The target is an amino-acid acetyltransferase from Noviherbaspirillum: MFAIRPPRTDDLPALKALLDSSGLPSSDLTEQHLQHFIVLGQAGRIAGSVGIEPHGEDALLRSLAVETMLRGEGYGQRLLELMEERARDGGVQRLFLLTTSADNFFVHQGYEPVARESVPDAIRNTPQFAGLCPDSAVCLSKSLH

The starting design is an 84-residue minibinder: MSEEEERRLKEEYFGFMRPVFRRIERFMDPEDAREWREWLEDSEAIPTPEQAANGFSDFLLLFAPPELRRELMERHRALRRRFR

The two are predicted to dock like this:
């Protein structure tokens, strides 16, 4: 059984492995990012994740992943809902994300498409927006009010 | 914030969090209780007060009963303001 919890510093290699196997960018992750992540873990294994990068009242949502064997169990929704509440508690007003394949999931969670030009510069200048995600990725946003 | 101030604030957070965990753990699934107990007992693996604060926010949101959550979130936010 897996528990939703904050990551530890030594979770970073397993987190990168999850993201790599999920086809998500991992090369920019550092220990500093971990303070803004939540993981689905058991004794050194990481089976799910979600993170944000705060930029004032805006944040990039990134790295939402669940192992294939655990999909359909609602873990993705639970991770996202918890991260949204944590972000709200931390003062974040809007989330932005890029996705190539999960747009229906995020739309069902209240996200809506936005033009990349409308995204704050701080978010657009992140590695995710500037290069790590393909140009074909759809940009989605959600207000946390 | 100096290294000494950060260490002290982190320890203040853990001093707040541990008694709350003991009040709540009886409502938790055994696996959740075990994982979070390990997290709370290894303060060296939680290097910053911000990380401790984020973890405690997660804990309250996941496990605290609604009335207790409201009380504890207020205290949590008061401590968190000291980071700024």
């Amino acid at each position: 059984m897996f528990a939703i919890r904050p990551p530890r510093t030594d979770d970073l290699p397993a987190l990168k492995a999850l993201l790599d196997s999920s086809g998500l960018p991992s090369s920019d992750l550092t220990e500093q990012h971990l303070q803004h992540f939540i993981v689905l873990g058991q004794a050194g294994r990481i089976a799910g994740s979600v993170g944000i990068e705060p930029h004032g009242e805006d944040a990039l949502l990134r790295s939402l992943a669940v192992e294939t064997m655990l999909r359909g169990e609602g873990y993705g929704q639970r991770l996202l809902e918890l991260m949204e509440e944590r972000a709200r508690d931390g003062g974040v007003q809007r989330l932005f994300l890029l996705t190539t394949s999960a747009d229906n999931f995020f739309v069902h969670q209240g996200y809506e498409p936005v033009a990349r030009e409308s995204v704050p510069d701080a978010i657009r200048n992140t590695p995710q927006f500037a290069g790590l995600c393909p140009d074909s990725a759809v940009c989605l946003s959600k207000s946390l009010h | 914030m100096s290294e000494e101030e950060e260490r002290r604030l982190k320890e203040e957070y853990f001093g707040f969090m541990r008694p709350v965990f003991r009040r709540i753990e009886r409502f938790m699934d055994p696996e959740d209780a075990r994982e979070w107990r390990e997290w709370l007992e290894d303060s060296e693996a939680i290097p910053t007060p911000e990380q401790a604060a984020n973890g405690f926010s997660d804990f309250l949101l996941l496990f605290a009963p609604p009335e207790l959550r409201r009380e504890l979130m207020e205290r949590h936010r008061a401590l968190r303001r000291r980071f700024r």

The site has two adjoining parts. Binder helix 2 lies along the target's N-terminal strand and loop, which present Arg5, Pro6, Pro7 and Arg8 and lead into Thr9. Binder helices 3 and 4 meet the target helix bearing Leu82, Glu85, Arg86 and Asp89, with helix 3 also reaching target Gln35 and Ile38.

All structures and binding verdicts here are computed, and none has been checked by experiment. Each variant is built on, and compared with, the parent sequence, meaning the best design so far.

## Variant 1: positions 58 and 77

The first variant is p.Asp58Lys/p.Arg77Lys. Binder Asp58 rests against target Ile38 and Leu82 and forms a salt bridge with Arg86, while binder Arg77 pairs with target Asp89. The predicted verdict is strongly destabilizing for binding.

The binder can no longer be placed reliably, so its new contacts are unknown. Repulsion between Lys58 and target Arg86 is a plausible cause, though the edits are not tested separately.

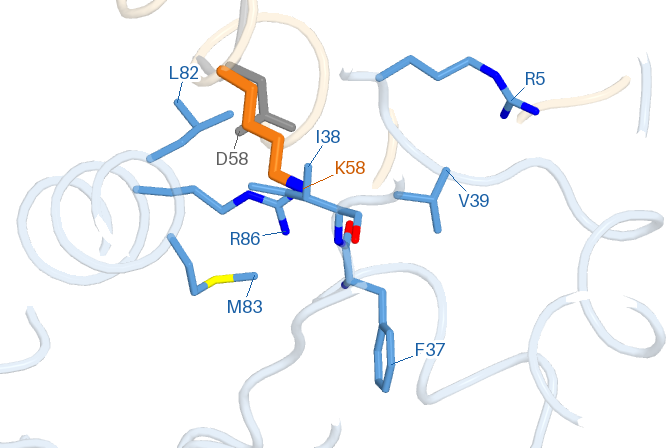
The p.Asp58Lys edit overlaid on the earlier pose, with the old side chain gray, the new one orange, and target residues including Ile38, Leu82 and Arg86 blue. The close-ups each come from a single predicted structure, whose polar contacts are dashed; some don't hold up in repeat predictions, and the text doesn't count them.

## Variant 2: position 57

In p.Ser57His, histidine replaces a helix 3 serine that hydrogen-bonds to target Asp89. Predicted affinity rises above that of the parent sequence, and the edit is carried forward.

His57 lies against target Glu85, Arg86 and Asp89. The ring's broader coverage of this helix probably outweighs the lost hydrogen bond.

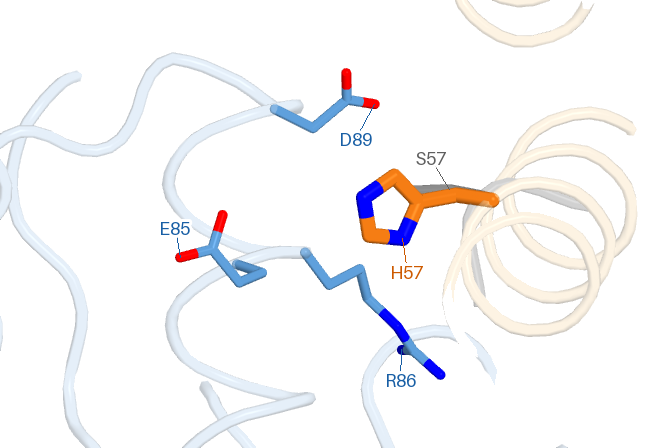
The p.Ser57His edit beside target Glu85, Arg86 and Asp89.

## Variant 3: positions 35 and 84

Both edits in p.Glu35Asp/p.Arg84Lys conserve charge. Binder Glu35, in helix 2, contacts target Ala3 and pairs with Arg5, and the binder's terminal Arg84 grazes target Gly90. Here the edits keep modelled binding about steady, and neither is adopted.

Asp35 still touches target Arg5 but forms its salt bridge with Arg8, which may compensate. Lys84 remains at the fringe.

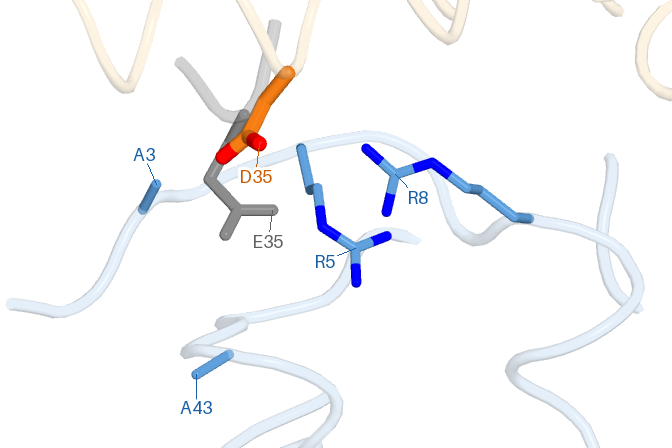
The p.Glu35Asp edit with target Ala3, Arg5, Arg8 and Ala43.

## Variant 4: position 43

The p.Ser43Met edit lengthens a helix 2 side chain that has no persistent target contact. Predicted binding improves, and Met43 joins the parent sequence.

The methionine only brushes target Pro7, but binder Asp42 now meets target Arg8 and hydrogen-bonds to the backbone and side chain of Thr9. Some contacts elsewhere go, so the benefit may come from helix 2 settling differently.

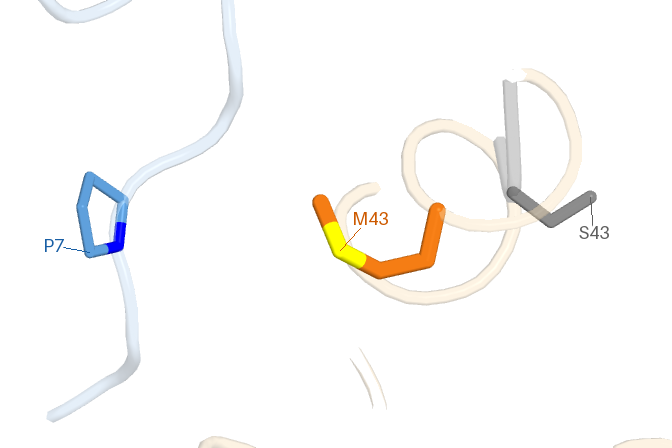
The p.Ser43Met edit near target Pro7.

## Variant 5: position 31

With p.Glu31Ala, helix 2 loses a carboxylate that skims target Met1 and Gln42. The modelled grip is no tighter or looser than before, and the parent sequence stands.

Ala31 makes no lasting contact, suggesting that this edge position contributes little.

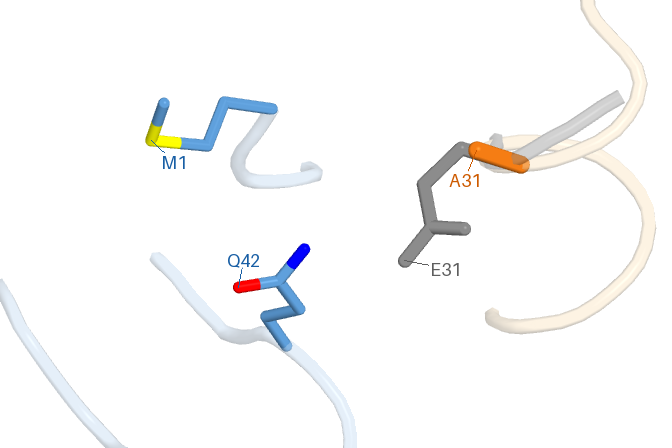
The p.Glu31Ala edit with target Met1 and Gln42.

## Variant 6: position 35

The edit is p.Glu35Leu. In the current parent sequence, Glu35 contacts target Ala3, forms salt bridges with Arg5 and Arg8, and hydrogen-bonds to the backbone of target Ala43. Leucine is predicted to make the design bind far worse and is dropped.

Leu35 leans on target Arg5, while binder Trp39 and Asp42 lose contact with target Arg8. A hydrocarbon side chain cannot supply the polar bonds that probably steady this region.

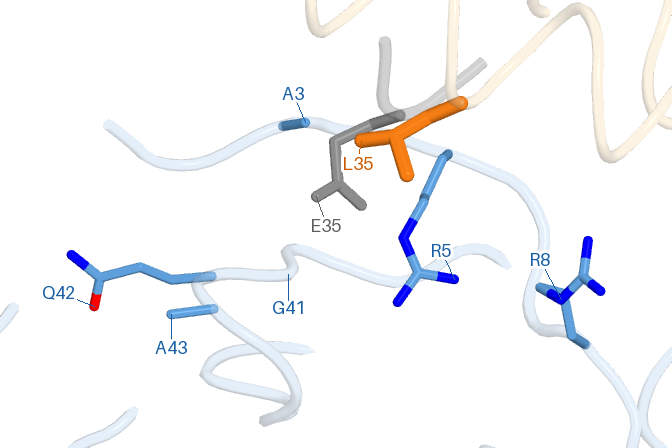
The p.Glu35Leu edit among target Ala3, Arg5, Arg8 and Ala43.

## Variant 7: position 35

Next, p.Glu35Gln keeps the shape of the glutamate paired with target Arg5 and Arg8 but removes its charge. The computed verdict is roughly neutral for binding, so Glu35 stays.

Gln35 contacts target Ala3 and Arg5 and hydrogen-bonds to the latter. Hydrogen bonding therefore seems sufficient here, even without a negative charge.

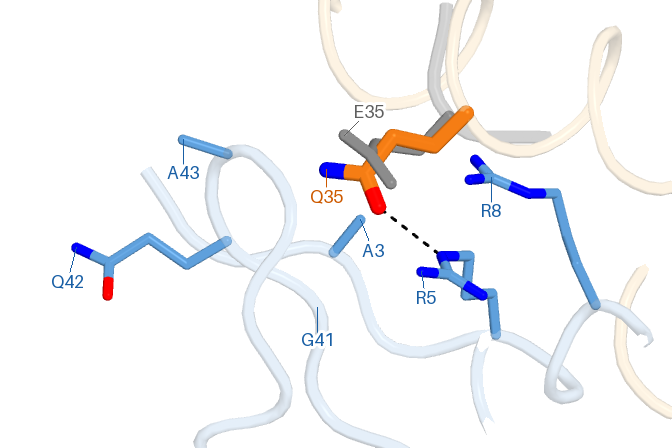
The p.Glu35Gln edit among target Ala3, Arg5, Arg8 and Ala43.

## Variant 8: positions 57 and 58

The p.His57Thr/p.Asp58Thr variant alters neighbours in helix 3. His57 lies against target Arg86 and Asp89, and Asp58 touches target Leu82 and pairs with Arg86. Predicted affinity sinks below that of the parent sequence, which is retained.

Thr57 keeps the same partners, while Thr58 contacts target Ile38 and Leu82 and hydrogen-bonds to Arg86. The lost salt bridge, the lost ring and threonine's poor helix propensity could each contribute.

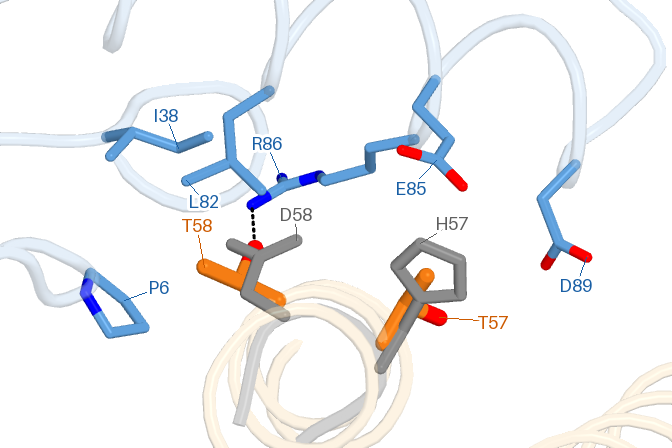
The p.His57Thr/p.Asp58Thr edits facing target Ile38, Leu82, Arg86 and Asp89.

## Variant 9: positions 43 and 70

In p.Met43Asn/p.Arg70Glu, the outgoing methionine lightly touches target Pro7, and the arginine, in helix 4, has no regular target partner. Here the pair lowers predicted binding and is set aside.

Neither new residue holds a target contact, and binder Trp39 parts from target Arg8. Removing Met43 plausibly undoes its earlier benefit, but the charge reversal may also matter.

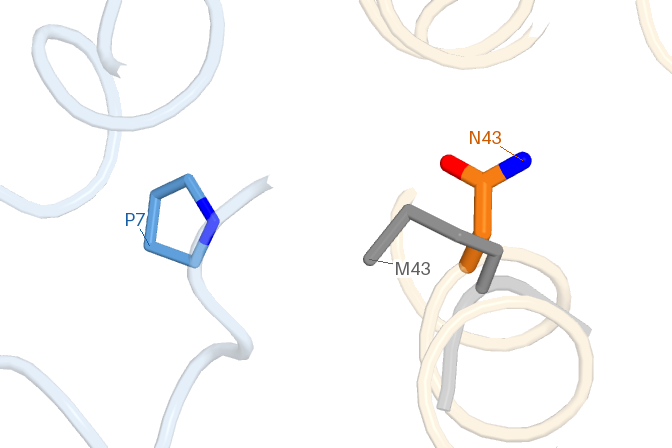
The p.Met43Asn edit near target Pro7.

## Variant 10: position 55

The p.Gly55Leu edit adds bulk where binder helix 3 just reaches target Pro6 and Arg86. Modelled binding deteriorates, and glycine is kept.

Leu55 presses against target Pro6, while binder Asp42 loses its hydrogen bonds to target Thr9. The side chain may act as a wedge that shifts the binder on the target's loop.

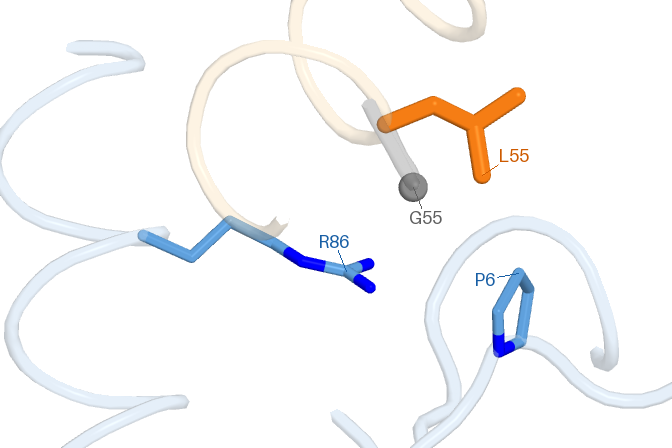
The p.Gly55Leu edit with target Pro6 and Arg86.

## Variant 11: position 55

With p.Gly55Ala, the same glycine beside target Pro6 and Arg86 gains a methyl group. The predicted grip is looser than before, and the edit is discarded.

Ala55 also meets target Pro6, and binder Asp42 loses its hold on target Arg8 and Thr9. Even the smallest addition appears to crowd this spot.

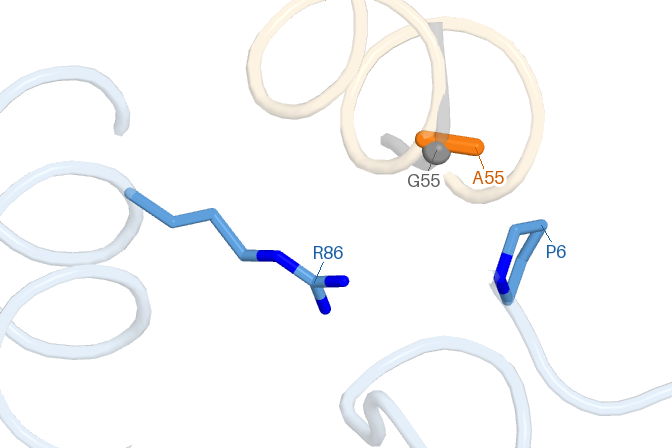
The p.Gly55Ala edit with target Pro6 and Arg86.

## Variant 12: position 35

In p.Glu35Trp, a large aromatic residue replaces the glutamate that links target Arg5, Arg8 and the Ala43 backbone. The edit is expected to make the design bind far worse and is not kept.

Trp35 spreads over target Arg5, Pro6 and Arg8 without the former polar bonds, and binder Trp36 loses its hydrogen bond to the backbone of target Ile4. Added surface apparently cannot replace a compact polar group, and it may displace the neighbours.

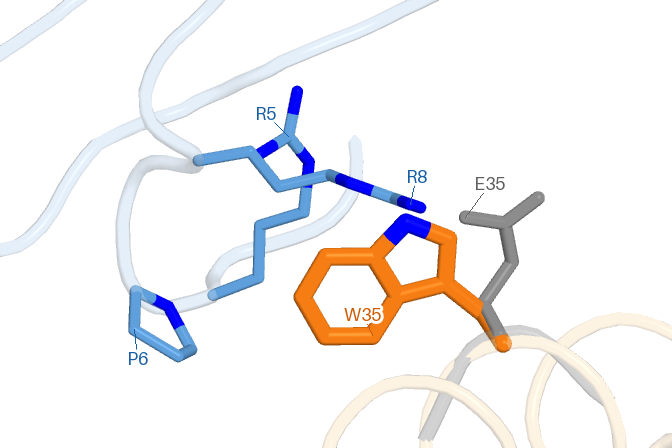
The p.Glu35Trp edit with target Arg5, Pro6 and Arg8, the earlier binder overlaid on the new pose.

## Variant 13: positions 35 and 62

The p.Glu35Ala/p.Leu62Lys variant shortens the partner of target Arg5 and Arg8 and puts a charge where helix 3 touches target Leu82. The predicted verdict is strongly destabilizing for binding, so the parent sequence stands.

Ala35 only grazes target Ala3 and Arg5, and Lys62 scarcely reaches target Ile4. Binder Arg77 and Arg80 also lose their salt bridges to target Asp89. Missing polar bonds, a charge on a hydrophobic patch, or both could be responsible.

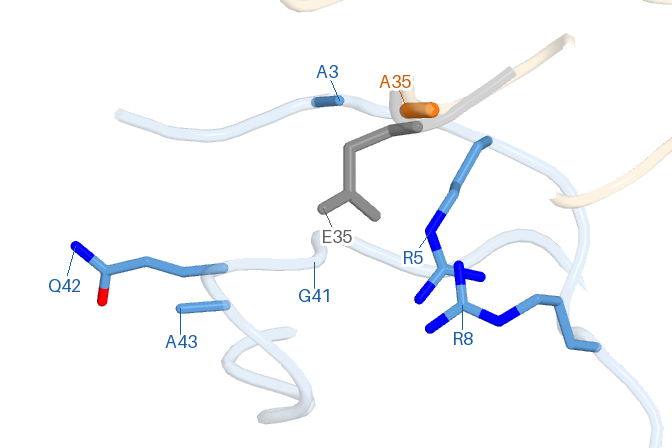
The p.Glu35Ala edit among target Ala3, Arg5, Arg8 and Ala43.

## Variant 14: positions 42 and 77

Both parts of the site are involved in p.Asp42Gln/p.Arg77Trp. Binder Asp42 contacts target Arg8 and hydrogen-bonds to Thr9, while binder Arg77 pairs with target Asp89. Computed affinity falls far below that of the parent sequence, and neither edit is kept.

Gln42 still touches target Arg8 but does not bond to Thr9. Trp77 rests on target Asp89 and Gly90 with no salt bridge, and binder Arg80 loses its bridge too. Either set of polar losses could explain the fall.

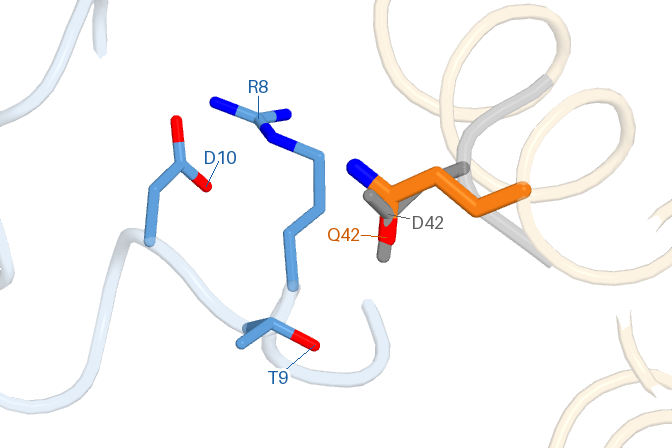
The p.Asp42Gln edit beside target Arg8, Thr9 and Asp10.

## Variant 15: positions 40 and 51

In p.Leu40Ile/p.Gln51Ala, the helix 2 leucine has no persistent target contact, and the helix 3 glutamine lies against target Gln35. Here the pair raises predicted binding, and both edits enter the parent sequence.

Ile40 stays off the target, and Ala51 only brushes target Gln35. Binder Asn54 gains a hydrogen bond to that glutamine and, through its own backbone, another to target Arg86. Extra room at position 51 or repacking around position 40 may let helix 3 seat better, but neither edit can be credited alone.

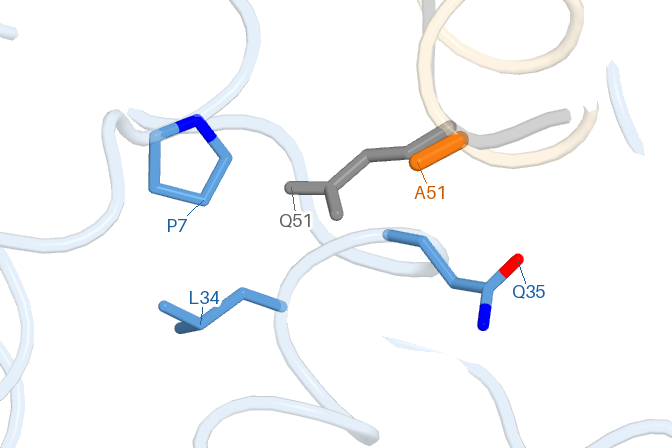
The p.Gln51Ala edit with target Pro7, Leu34 and Gln35.

## Variant 16: position 39

The p.Trp39Phe edit shrinks a helix 2 aromatic that spans target Pro6 and Arg8. Predicted binding deteriorates sharply, and tryptophan stays.

Phe39 keeps only the Pro6 contact, and binder Asp42 disengages from target Arg8 and Thr9. The larger indole probably holds this stretch of helix in register with the loop.

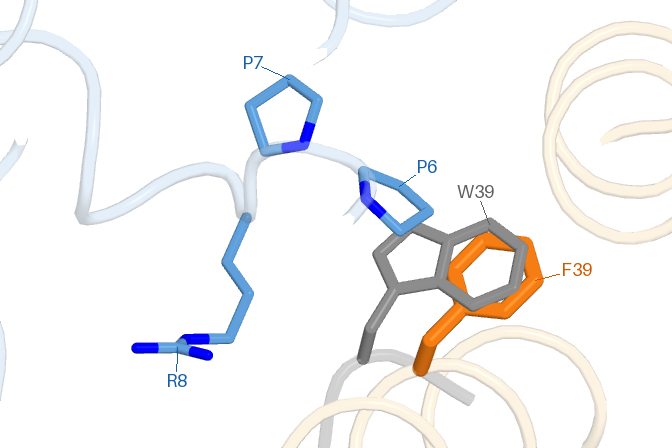
The p.Trp39Phe edit beside target Pro6, Pro7 and Arg8.

## Variant 17: position 55

The p.Gly55Ala edit returns, next to target Pro6 and Arg86, in a parent sequence that now carries Ile40 and Ala51. The modelled grip is again looser, so glycine remains.

Ala55 meets target Pro6, and this time binder Asn54 loses its new bonds to target Gln35 and Arg86. Similar outcomes in both backgrounds support the idea that space is short here.

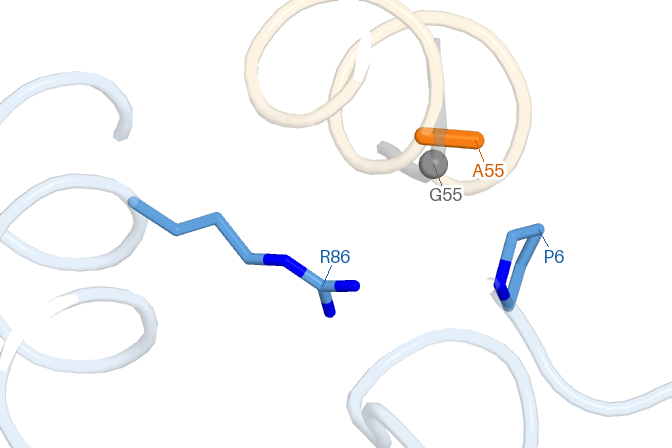
The p.Gly55Ala edit near target Pro6 and Arg86.

## Variant 18: positions 55 and 57

The p.Gly55Ala/p.His57Ser variant adds the methyl beside target Pro6 and restores serine where histidine covers target Glu85, Arg86 and Asp89. Together the edits are predicted to make the design bind far worse, and they are rejected.

Ala55 again contacts target Pro6, while Ser57 only skims target Arg86 and Asp89. The drop exceeds that for alanine alone, which suggests that the histidine ring still contributes.

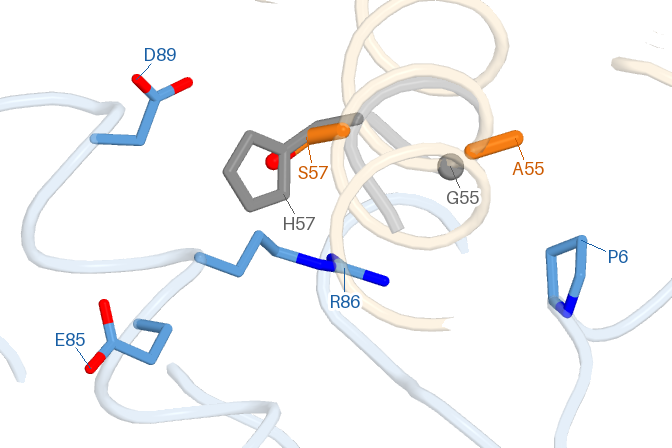
The p.Gly55Ala/p.His57Ser edits with target Pro6, Glu85, Arg86 and Asp89.

## The resulting design

The best design carries p.Leu40Ile/p.Ser43Met/p.Gln51Ala/p.Ser57His. Its interface is modelled with confidence, and its predicted binding is far better than that of the starting design.

Its sequence is: MSEEEERRLKEEYFGFMRPVFRRIERFMDPEDAREWREWIEDMEAIPTPEAAANGFHDFLLLFAPPELRRELMERHRALRRRFR

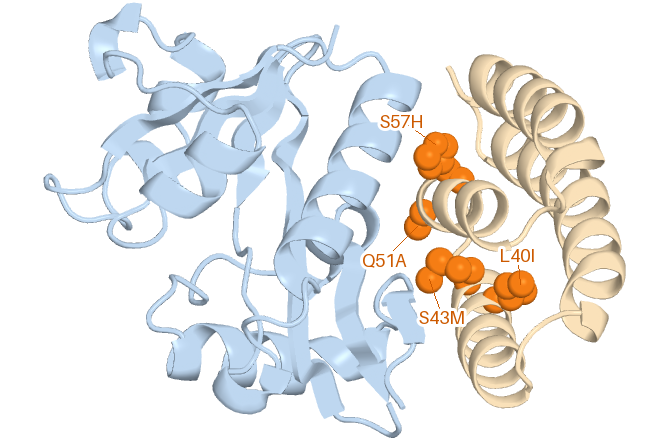
The whole final complex, with the target pale blue, the binder pale orange, and side chains that differ from the start as orange spheres.

## What the predictions favor

Along the target's N-terminal segment, the predictions favor polar groups flanking large aromatics. Binder position 35 is best served by a polar partner for target Arg5 or Arg8: glutamate, aspartate and glutamine all appear acceptable, whereas leucine and tryptophan fare far worse. Binder Trp39 is strongly preferred to phenylalanine, and Trp36, though never varied, bonds to the target's strand. Binder Asp42 engages target Thr9, apparently helped by Met43.

On the target helix, the favored arrangement has binder His57 lying across the surface, Asp58 paired with target Arg86, Leu62 against target Leu82, and Arg77 and Arg80 paired with target Asp89. Of these, only histidine is supported by a single edit. The others rest on combined edits or modelled contacts, and binder Ile40 and Ala51 are likewise supported only as a pair.

The predictions argue for keeping glycine at binder position 55 and, more tentatively, against a positive charge facing target Arg86 or Leu82. They also discourage adding bulk merely to gain a local contact, since that gain repeatedly comes with lost hydrogen bonds elsewhere in the interface.